# Antibody Fv variants against a response regulator receiver protein

The target, a response regulator receiver protein (residues unprefixed): MQTIILYIGRDTEITVVMNRLLNARPEWKGICVCLDEEAVAICKAQHIDLVLLGNGIDHEAEKALKVSLLELRPGLKIIQHYGGGSGLLYGEIMTALHQV

The starting Fv (heavy chain H:, light chain L:, each numbered sequentially): VH: QVQLQESGPGLVKPSQTLSLTCSFSGFSLSTSLSGVGWIRQPSGKGLEWLAHIWSRDFKSYNPSLKSRLTISKDTSKNQVSLKITSVTAADTAVYFCARANEMQDSIDSWGQGTLVTVSS VL: DIQMTQSTSSLSASVGDRVTITCRASQSIYDFLNWYQQKPGKAVKLLIYWASTLQSGVPSRFSGSGSGTDYTLTISSLQQEDFATYFCQQHLILPLTFGQGTKLEIK

The two are predicted to dock like this:
């Protein structure tokens, strides 16, 4: 069973890299978008295990997005992706998924 | 364009703290998708990754050395520092600083290295 | 930790030869592999990232291939300036780890 991870960003080049990183492992399925309304639509339409908020999202957009996503799916795990390459990303994801 | 240069003491006595500085140009740690890392190479041996620091000031350390390592940055001076506490002869190596490229997930520009010898 | 093994520590070749350098990971690394070139007195140079993507400014005689645990750097026609030590490096999981290196020497 794949873990479904939604990345919400602002930069299309970074989004291409994130798509590669999140889909490299057979255990993960990554969905990457640059538009907040697409992210909300995806969370309505299907189960998401983890949301990653990209660097380019300003504080007000981040707050609004968290509110919208948590209203749709209370208890949805949402973390900020701090950058730092695939190795740090792996650690961030595994920590978020196993915090219970 | 991207250039990095290591600066260090050359010689350090056992049990003391080794301090290294990386001065760089051609990119910034305040706004870029870049990091700076430290890699070392003991004489005749392979490369060992030590630490990275990134533009958003988060850090990663080699777990085998984490208790002895501190990485920090001064973005206004385009400098990154590494400290290694309680050095021994095993810390004798050439020390490289290098740019980590987040887009490529690579270490894409390296300094020429500086030799640090730990000796009485 | 992921161990990276370059089983050949040194390799002799002549200018014009096709040279292959092998790297093995202790577990699958899904193309999260870089290749570097090191010459004495010079900065280490990135050649290949993501197993097969050529870094800008690197001659096209260099190529990378492989998958899973087994990766290869190929130099299609060896030049005088290619005599150096070559390292693979995985970037899937921290700590970042390097192969021990393969020294390419003049035959």
């Amino acid at each position: 069973m794949q873990t479904i991870i939604l990345y919400i960003g602002r930069d299309t080049e970074i989004t291409v890299v994130m798509n590669r990183l999140l889909n490299a492992r057979p255990e993960w399925k990554g969905i990457c978008v640059c538009l907040d309304e697409e992210a909300v639509a995806i969370c309505k339409a299907q189960h998401i295990d983890l949301v990653l908020l990209g660097n380019g999202i300003d504080h007000e957009a981040e707050k609004a997005l968290k509110v919208s996503l948590l209203e749709l799916r209370p208890g949805l795990k949402i973390i900020q992706h701090y950058g730092g390459g695939s190795g740090l990303l792996y650690g961030e994801i595994m920590t978020a998924l196993h915090q219970v | 364009q991207v250039q990095l240069q290591e600066s260090g003491p050359g010689l350090v006595k056992p049990s003391q703290t080794l301090s290294l500085t990386c001065s760089f140009s051609g990119f910034s740690l305040s706004t870029s998708l870049s990091g700076v890392g430290w890699i070392r190479q003991p004489s005749g041996k392979g490369l060992e990754w030590l630490a990275h620091i990134w533009s958003r000031d988060f850090k990663s350390y080699n777990p085998s050395l984490k208790s002895r390592l501190t990485i920090s940055k001064d973005t206004s001076k385009n400098q990154v520092s590494l400290k290694i506490t309680s050095v021994t002869a095993a810390d004798t190596a050439v020390y490289f600083c290098a740019r980590a490229n987040e887009m490529q997930d690579s270490i894409d520009s390296w300094g020429q290295g500086t030799l640090v010898t730990v000796s009485s | 930790d992921i161990q990276m093994t370059q089983s050949t520590s040194s390799l002799s070749a002549s200018v014009g030869d096709r040279v292959t350098i092998t790297c093995r990971a202790s577990q699958s690394i899904y193309d999260f592999l870089n290749w570097y070139q090191q010459k004495p007195g010079k900065a280490v140079k990135l050649l290949i990232y993501w197993a097969s993507t050529l870094q800008s400014g690197v001659p096209s005689r260099f190529s990378g291939s492989g998958s899973g645990t087994d990766y290869t750097l190929t130099i299609s026609s060896l030049q005088q300036e290619d005599f150096a030590t070559y390292f693979c490096q995985q970037h899937l999981i921290l700590p970042l780890t390097f192969g021990q290196g393969t020294k390419l020497e003049i035959k």

Every structure and effect described here comes from computational prediction, not measurement.

1. L:Phe32Thr ranks far lower than the starting design, which remains the baseline. In CDR-L1, the phenylalanine lies against the target's helical residues Leu21, Ala24 and Ser86. Threonine is probably too small to cover this largely nonpolar patch, though the mutant yields no reliable complex to inspect.

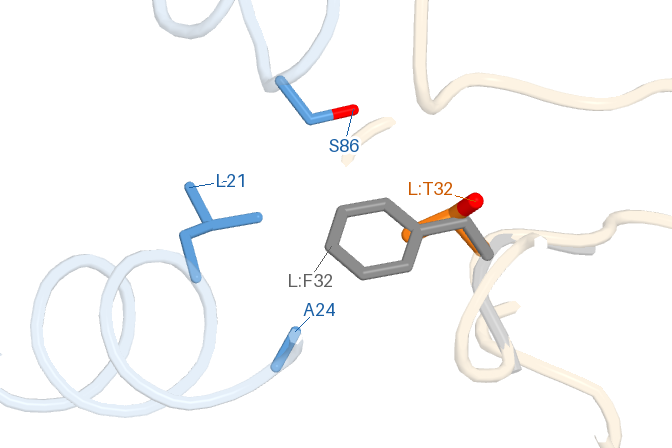
L:Phe32Thr beside Leu21, Ala24 and Ser86, with the old side chain gray, the new one orange and target residues blue. Throughout, dashed lines are the polar contacts of just the one model drawn; some don't hold up in repeat predictions, and the text doesn't count them.

2. L:Leu94Trp is disfavored by the calculation. The CDR-L3 leucine rests on Gly87, and tryptophan reaches both Gly87 and Leu88. The extra contact brings no benefit, perhaps because a bulky indole fits poorly so near the target's backbone.

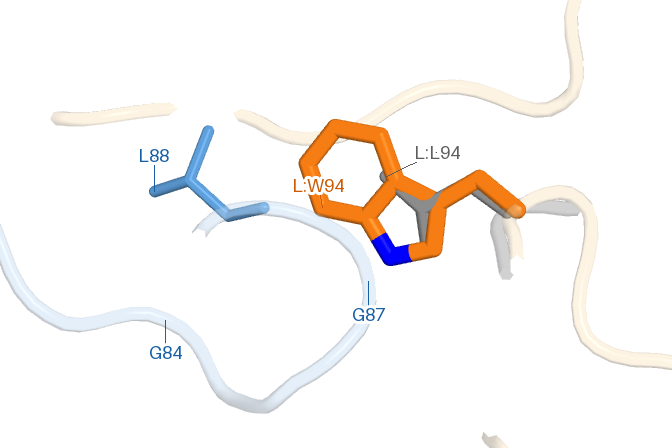
L:Leu94Trp with target residues Gly84, Gly87 and Leu88.

3. H:Leu33Ile with H:Trp54Thr underperforms severely in silico. In the baseline, the CDR-H1 leucine touches Ile14 and the CDR-H2 tryptophan covers Gly84. The mutant cannot be placed with confidence. Two β-branched replacements may disturb this packing, but their effects cannot be separated.

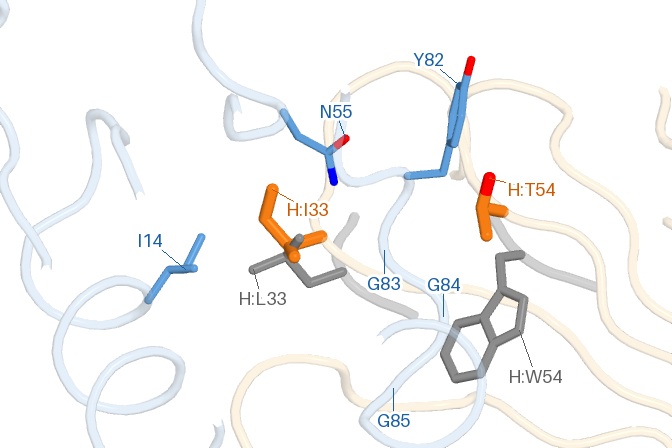
H:Leu33Ile and H:Trp54Thr near Ile14, Asn55 and Tyr82 through Gly85.

4. H:Phe58Tyr ranks higher and becomes the baseline. This CDR-H2 ring still meets Tyr82, Gly83 and Leu88, and its new hydroxyl hydrogen-bonds to the Tyr82 backbone, a plausible source of the gain. Nearby, H:Ser32 replaces H:Arg56 as the partner of Asn55, and H:Asp105 loses contact with Gly85.

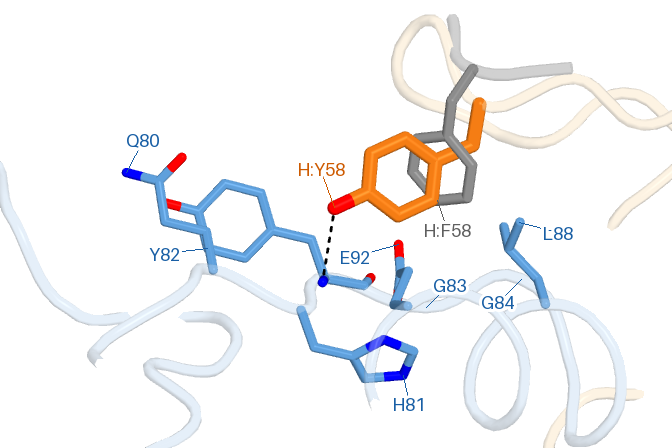
H:Phe58Tyr among target residues including Tyr82, Gly83 and Leu88.

5. H:Leu33Asp with L:Ile93Val ranks far worse. The original residues contact Ile14 and Tyr90 respectively, and the mutant has no dependable pose. Aspartate may be repelled by the acidic Asp11 and Glu13 near Ile14, while valine offers Tyr90 less surface, so either mutation could be responsible.

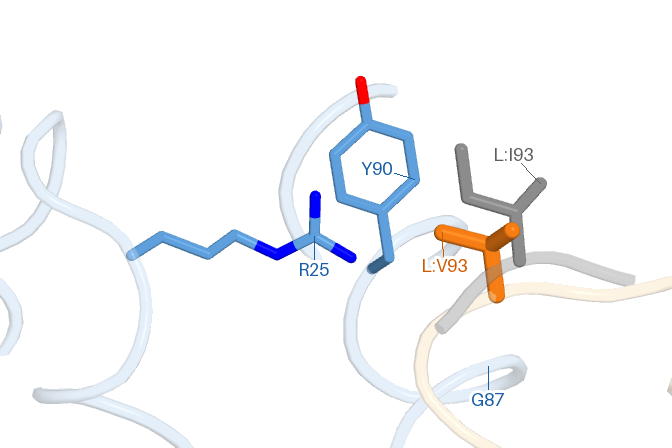
L:Ile93Val with Arg25, Gly87 and Tyr90.

6. L:Leu92Ser is strongly favored by the calculation and is carried forward. Leucine in CDR-L3 merely leans on Arg25, whereas serine hydrogen-bonds to it through both backbone and side chain. A small polar partner appears to suit this charged loop residue. H:Asp105 regains Gly85, while hydrogen bonds from H:Ser32 to Asn55 and from H:Glu102 to the Gly85 backbone drop out.

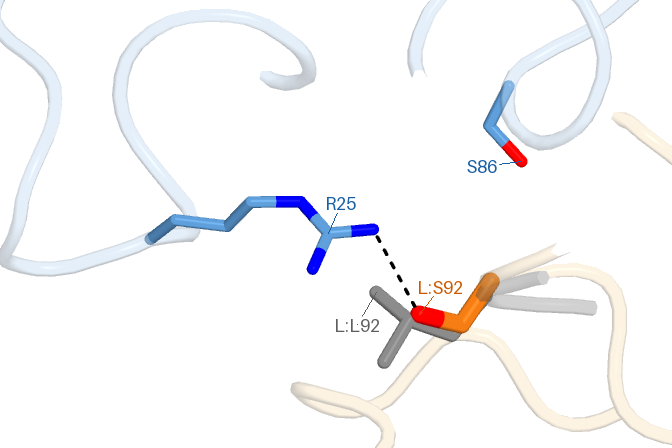
L:Leu92Ser beside Arg25 and Ser86.

7. H:Trp54Val ranks about level with the baseline, which stays. Valine only grazes Tyr82 and Gly84, and H:Glu102 leaves Gly83. New contacts may compensate: H:Ser32 with Asn55, H:Arg56 with Tyr82, and H:Tyr58 with Glu92. A large ring over Gly84 seems dispensable in this background.

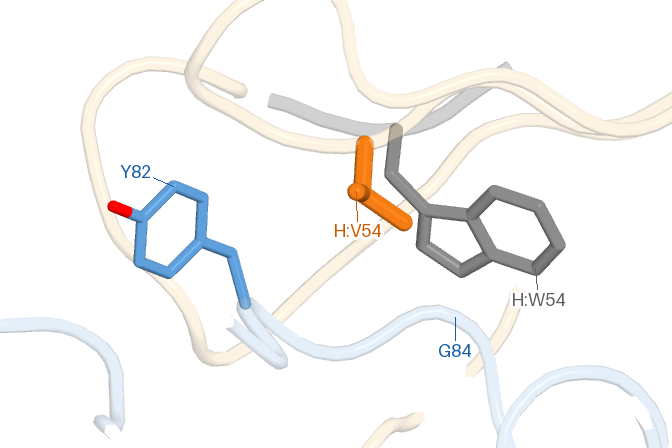
H:Trp54Val next to Tyr82 and Gly84.

8. H:Tyr58His leaves the ranking essentially unchanged, and tyrosine is retained. Histidine keeps the Leu88 contact but gives up Tyr82 and Gly83. A polar aromatic ring may be enough here, although the contacts do not explain why the lost packing costs so little.

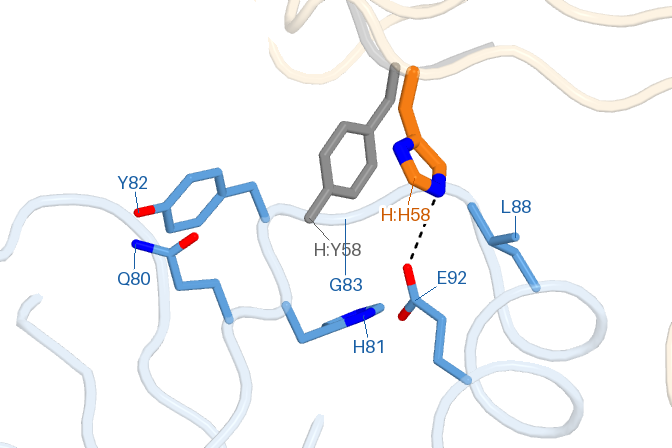
H:Tyr58His with Gln80 through Gly83, Leu88 and Glu92.

9. H:Leu33Lys with H:Met103Leu outperforms the baseline in silico, and both mutations are kept. Lysine preserves the Ile14 contact and adds salt bridges to Asp11 and Glu13. In CDR-H3, leucine covers the same helical residues as methionine: Glu13, Ile14 and Val17. Charge pairing is an appealing explanation, but neither mutation is tested alone.

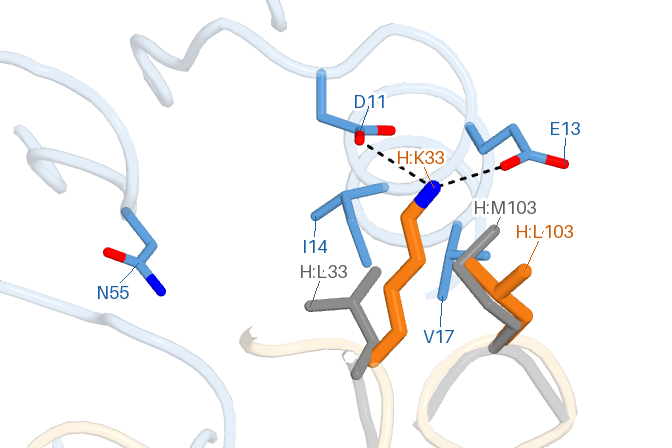
H:Leu33Lys and H:Met103Leu near Asp11, Glu13, Ile14 and Val17.

10. H:Ser32Thr is neither favored nor disfavored, so serine stays. The CDR-H1 serine touches Asn55 in the current baseline, while threonine makes no consistent contact with the target. That interaction apparently contributes little.

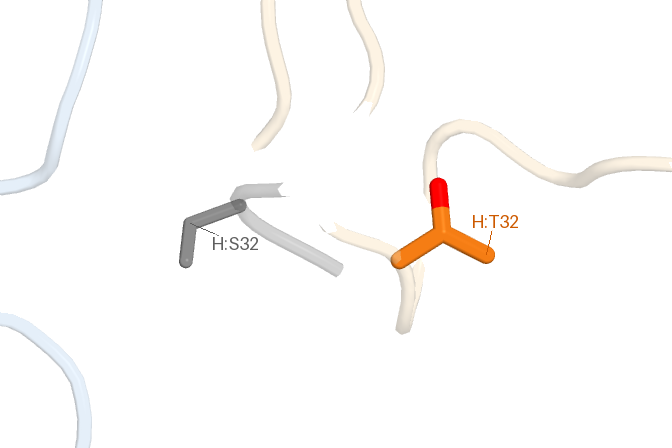
H:Ser32Thr, with the old binder laid onto the new pose and no target residue close enough to draw.

11. H:Ser32Glu ranks about the same as the baseline and is not adopted. Glutamate also gives up Asn55 without finding a lasting partner. Tolerance of both branching and negative charge suggests a position at the edge of the interface.

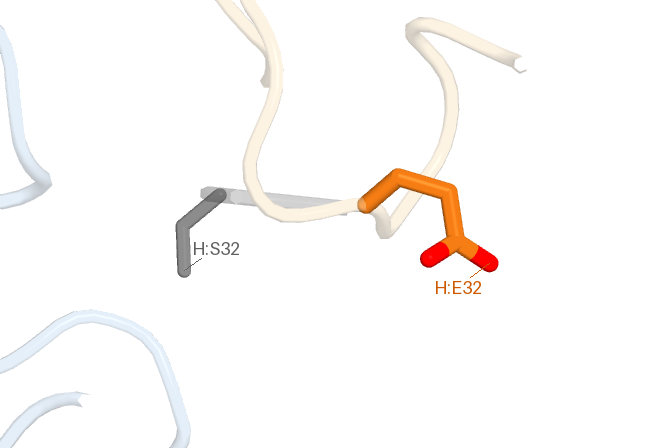
H:Ser32Glu, with the earlier binder superimposed on the new pose and no target residue within drawing range.

12. H:Leu103Asn with L:Phe32Ser ranks much lower. Asparagine hydrogen-bonds to Glu13 but abandons Ile14 and Val17, while serine loses Leu21 and Ala24 and scarcely reaches Ser86. Hydrogen bonds from H:Arg56 to Asn55, H:Glu102 to Gly84 and the L:Ser92 backbone to Arg25 also disappear. Lost nonpolar cover on the helix is the likely cause, consistent with mutant 1, though each mutation's share is unknown.

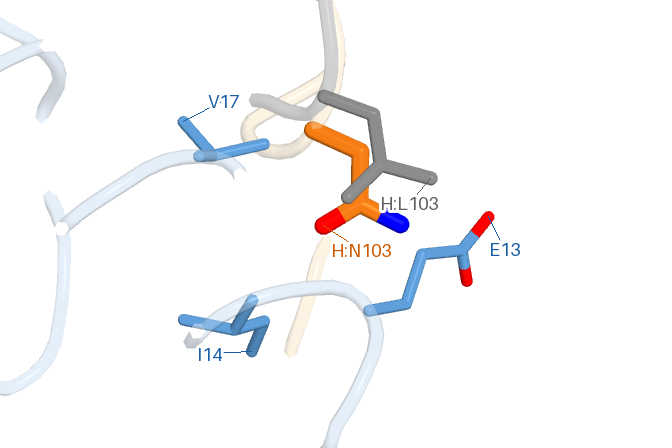
H:Leu103Asn alongside Glu13, Ile14 and Val17.

13. L:Ser92Phe with L:Ile93Leu underperforms in silico. Leucine still contacts Tyr90, but phenylalanine trades the Arg25 hydrogen bonds for simple packing. H:Asp105 also loses its packing against Gly85 and Ser86, as does L:Tyr30 against Arg25. The result fits a polar preference at L:92, without excluding a cost at L:93.

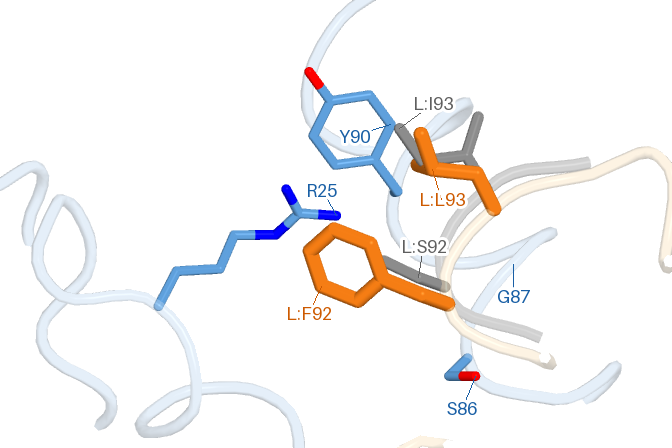
L:Ser92Phe and L:Ile93Leu with Arg25, Ser86, Gly87 and Tyr90.

14. H:Arg56Lys makes no appreciable difference to the ranking, and arginine remains. Lysine in CDR-H2 keeps the hydrogen bond to Asn55 but not the Tyr82 contact, while L:Trp50 picks up Val17. Either long, basic donor seems adequate.

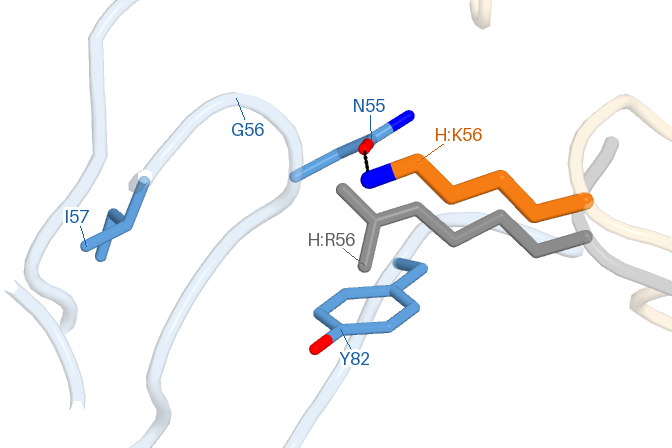
H:Arg56Lys near Asn55, Gly56, Ile57 and Tyr82.

15. H:Glu102Arg ranks on a par with the baseline and is set aside. Like glutamate, arginine in CDR-H3 lies against Ile14 and Gly83, but it lacks the hydrogen bonds to the Gly84 and Gly85 backbone. H:Asp105 also loses Gly85. Packing may matter more than charge at this position.

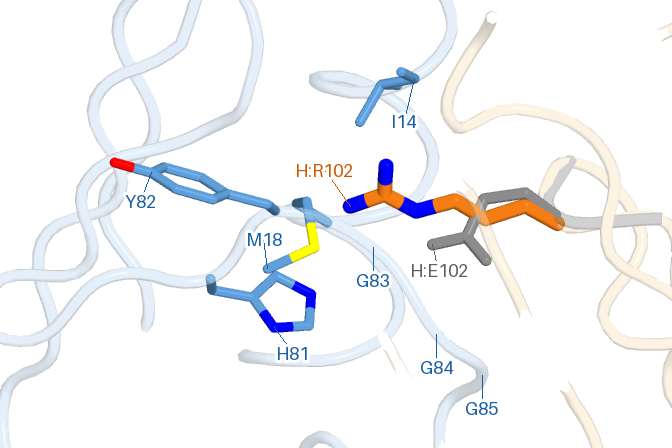
H:Glu102Arg with Ile14, Met18 and His81 through Gly85.

16. L:Ser92Asp performs comparably in silico, leaving serine in place. A salt bridge to Arg25 replaces serine's hydrogen bonds. Taken with leucine and phenylalanine, this suggests that a polar interaction with Arg25 is what counts, whether neutral or charged.

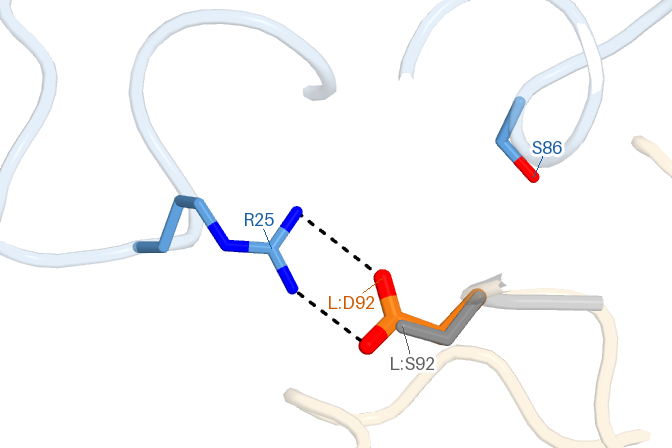
L:Ser92Asp next to Arg25 and Ser86.

17. H:Trp54Tyr holds roughly the same rank, so the baseline stands. Tyrosine still covers Gly84 and adds a hydrogen bond to its backbone, while H:Ser55 gains one to Asn55. The contacts do not explain why these additions bring no advantage.

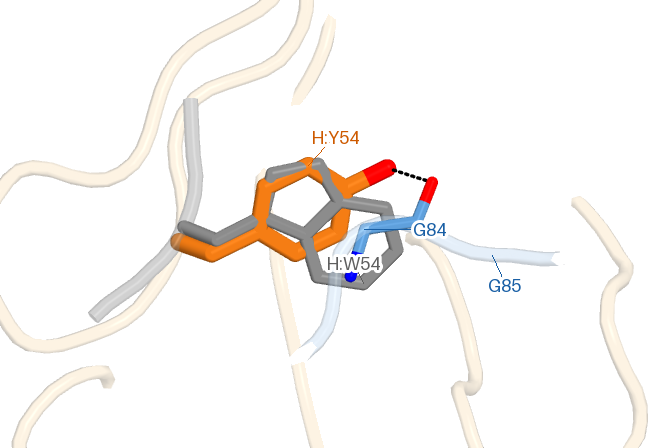
H:Trp54Tyr beside Gly84 and Gly85.

The best design overall is mutant 9, which carries H:Leu33Lys, H:Phe58Tyr, H:Met103Leu and L:Leu92Ser. It ranks far higher than the start, and its interface is predicted with confidence.

Its sequence: VH: QVQLQESGPGLVKPSQTLSLTCSFSGFSLSTSKSGVGWIRQPSGKGLEWLAHIWSRDYKSYNPSLKSRLTISKDTSKNQVSLKITSVTAADTAVYFCARANELQDSIDSWGQGTLVTVSS VL: DIQMTQSTSSLSASVGDRVTITCRASQSIYDFLNWYQQKPGKAVKLLIYWASTLQSGVPSRFSGSGSGTDYTLTISSLQQEDFATYFCQQHSILPLTFGQGTKLEIK

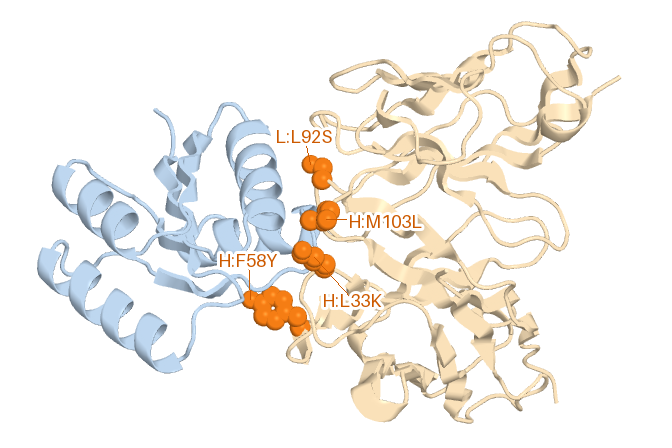
The final complex, with the target pale blue, the binder pale orange and side chains that differ from the start as orange spheres.

The predictions favor nonpolar cover along the target's helix from Ile14 to Ala24, with an aromatic ring at L:32 and a hydrophobic residue such as leucine at H:103. L:Tyr30 and L:Trp50 extend that surface but are untested. The charges at either end appear to want polar partners: serine or aspartate at L:92 for Arg25, and lysine at H:33 for Asp11 and Glu13, the latter supported only together with H:Leu103.

Along Tyr82 to Tyr90, the calculation favors tyrosine or histidine at H:58 and prefers leucine to tryptophan at L:94. H:Asp105 and L:His91 hydrogen-bond to Ser86 in both the starting and final models, though neither is varied. H:32, H:54, H:56 and H:102 accept the single mutations tried without gain.

For predicted binding, avoid a small polar residue at L:32 and added bulk at L:94, and keep large hydrophobic side chains away from L:92. Aspartate or isoleucine at H:33, threonine at H:54 and asparagine at H:103 also warrant caution, although the evidence against them comes only from double mutants.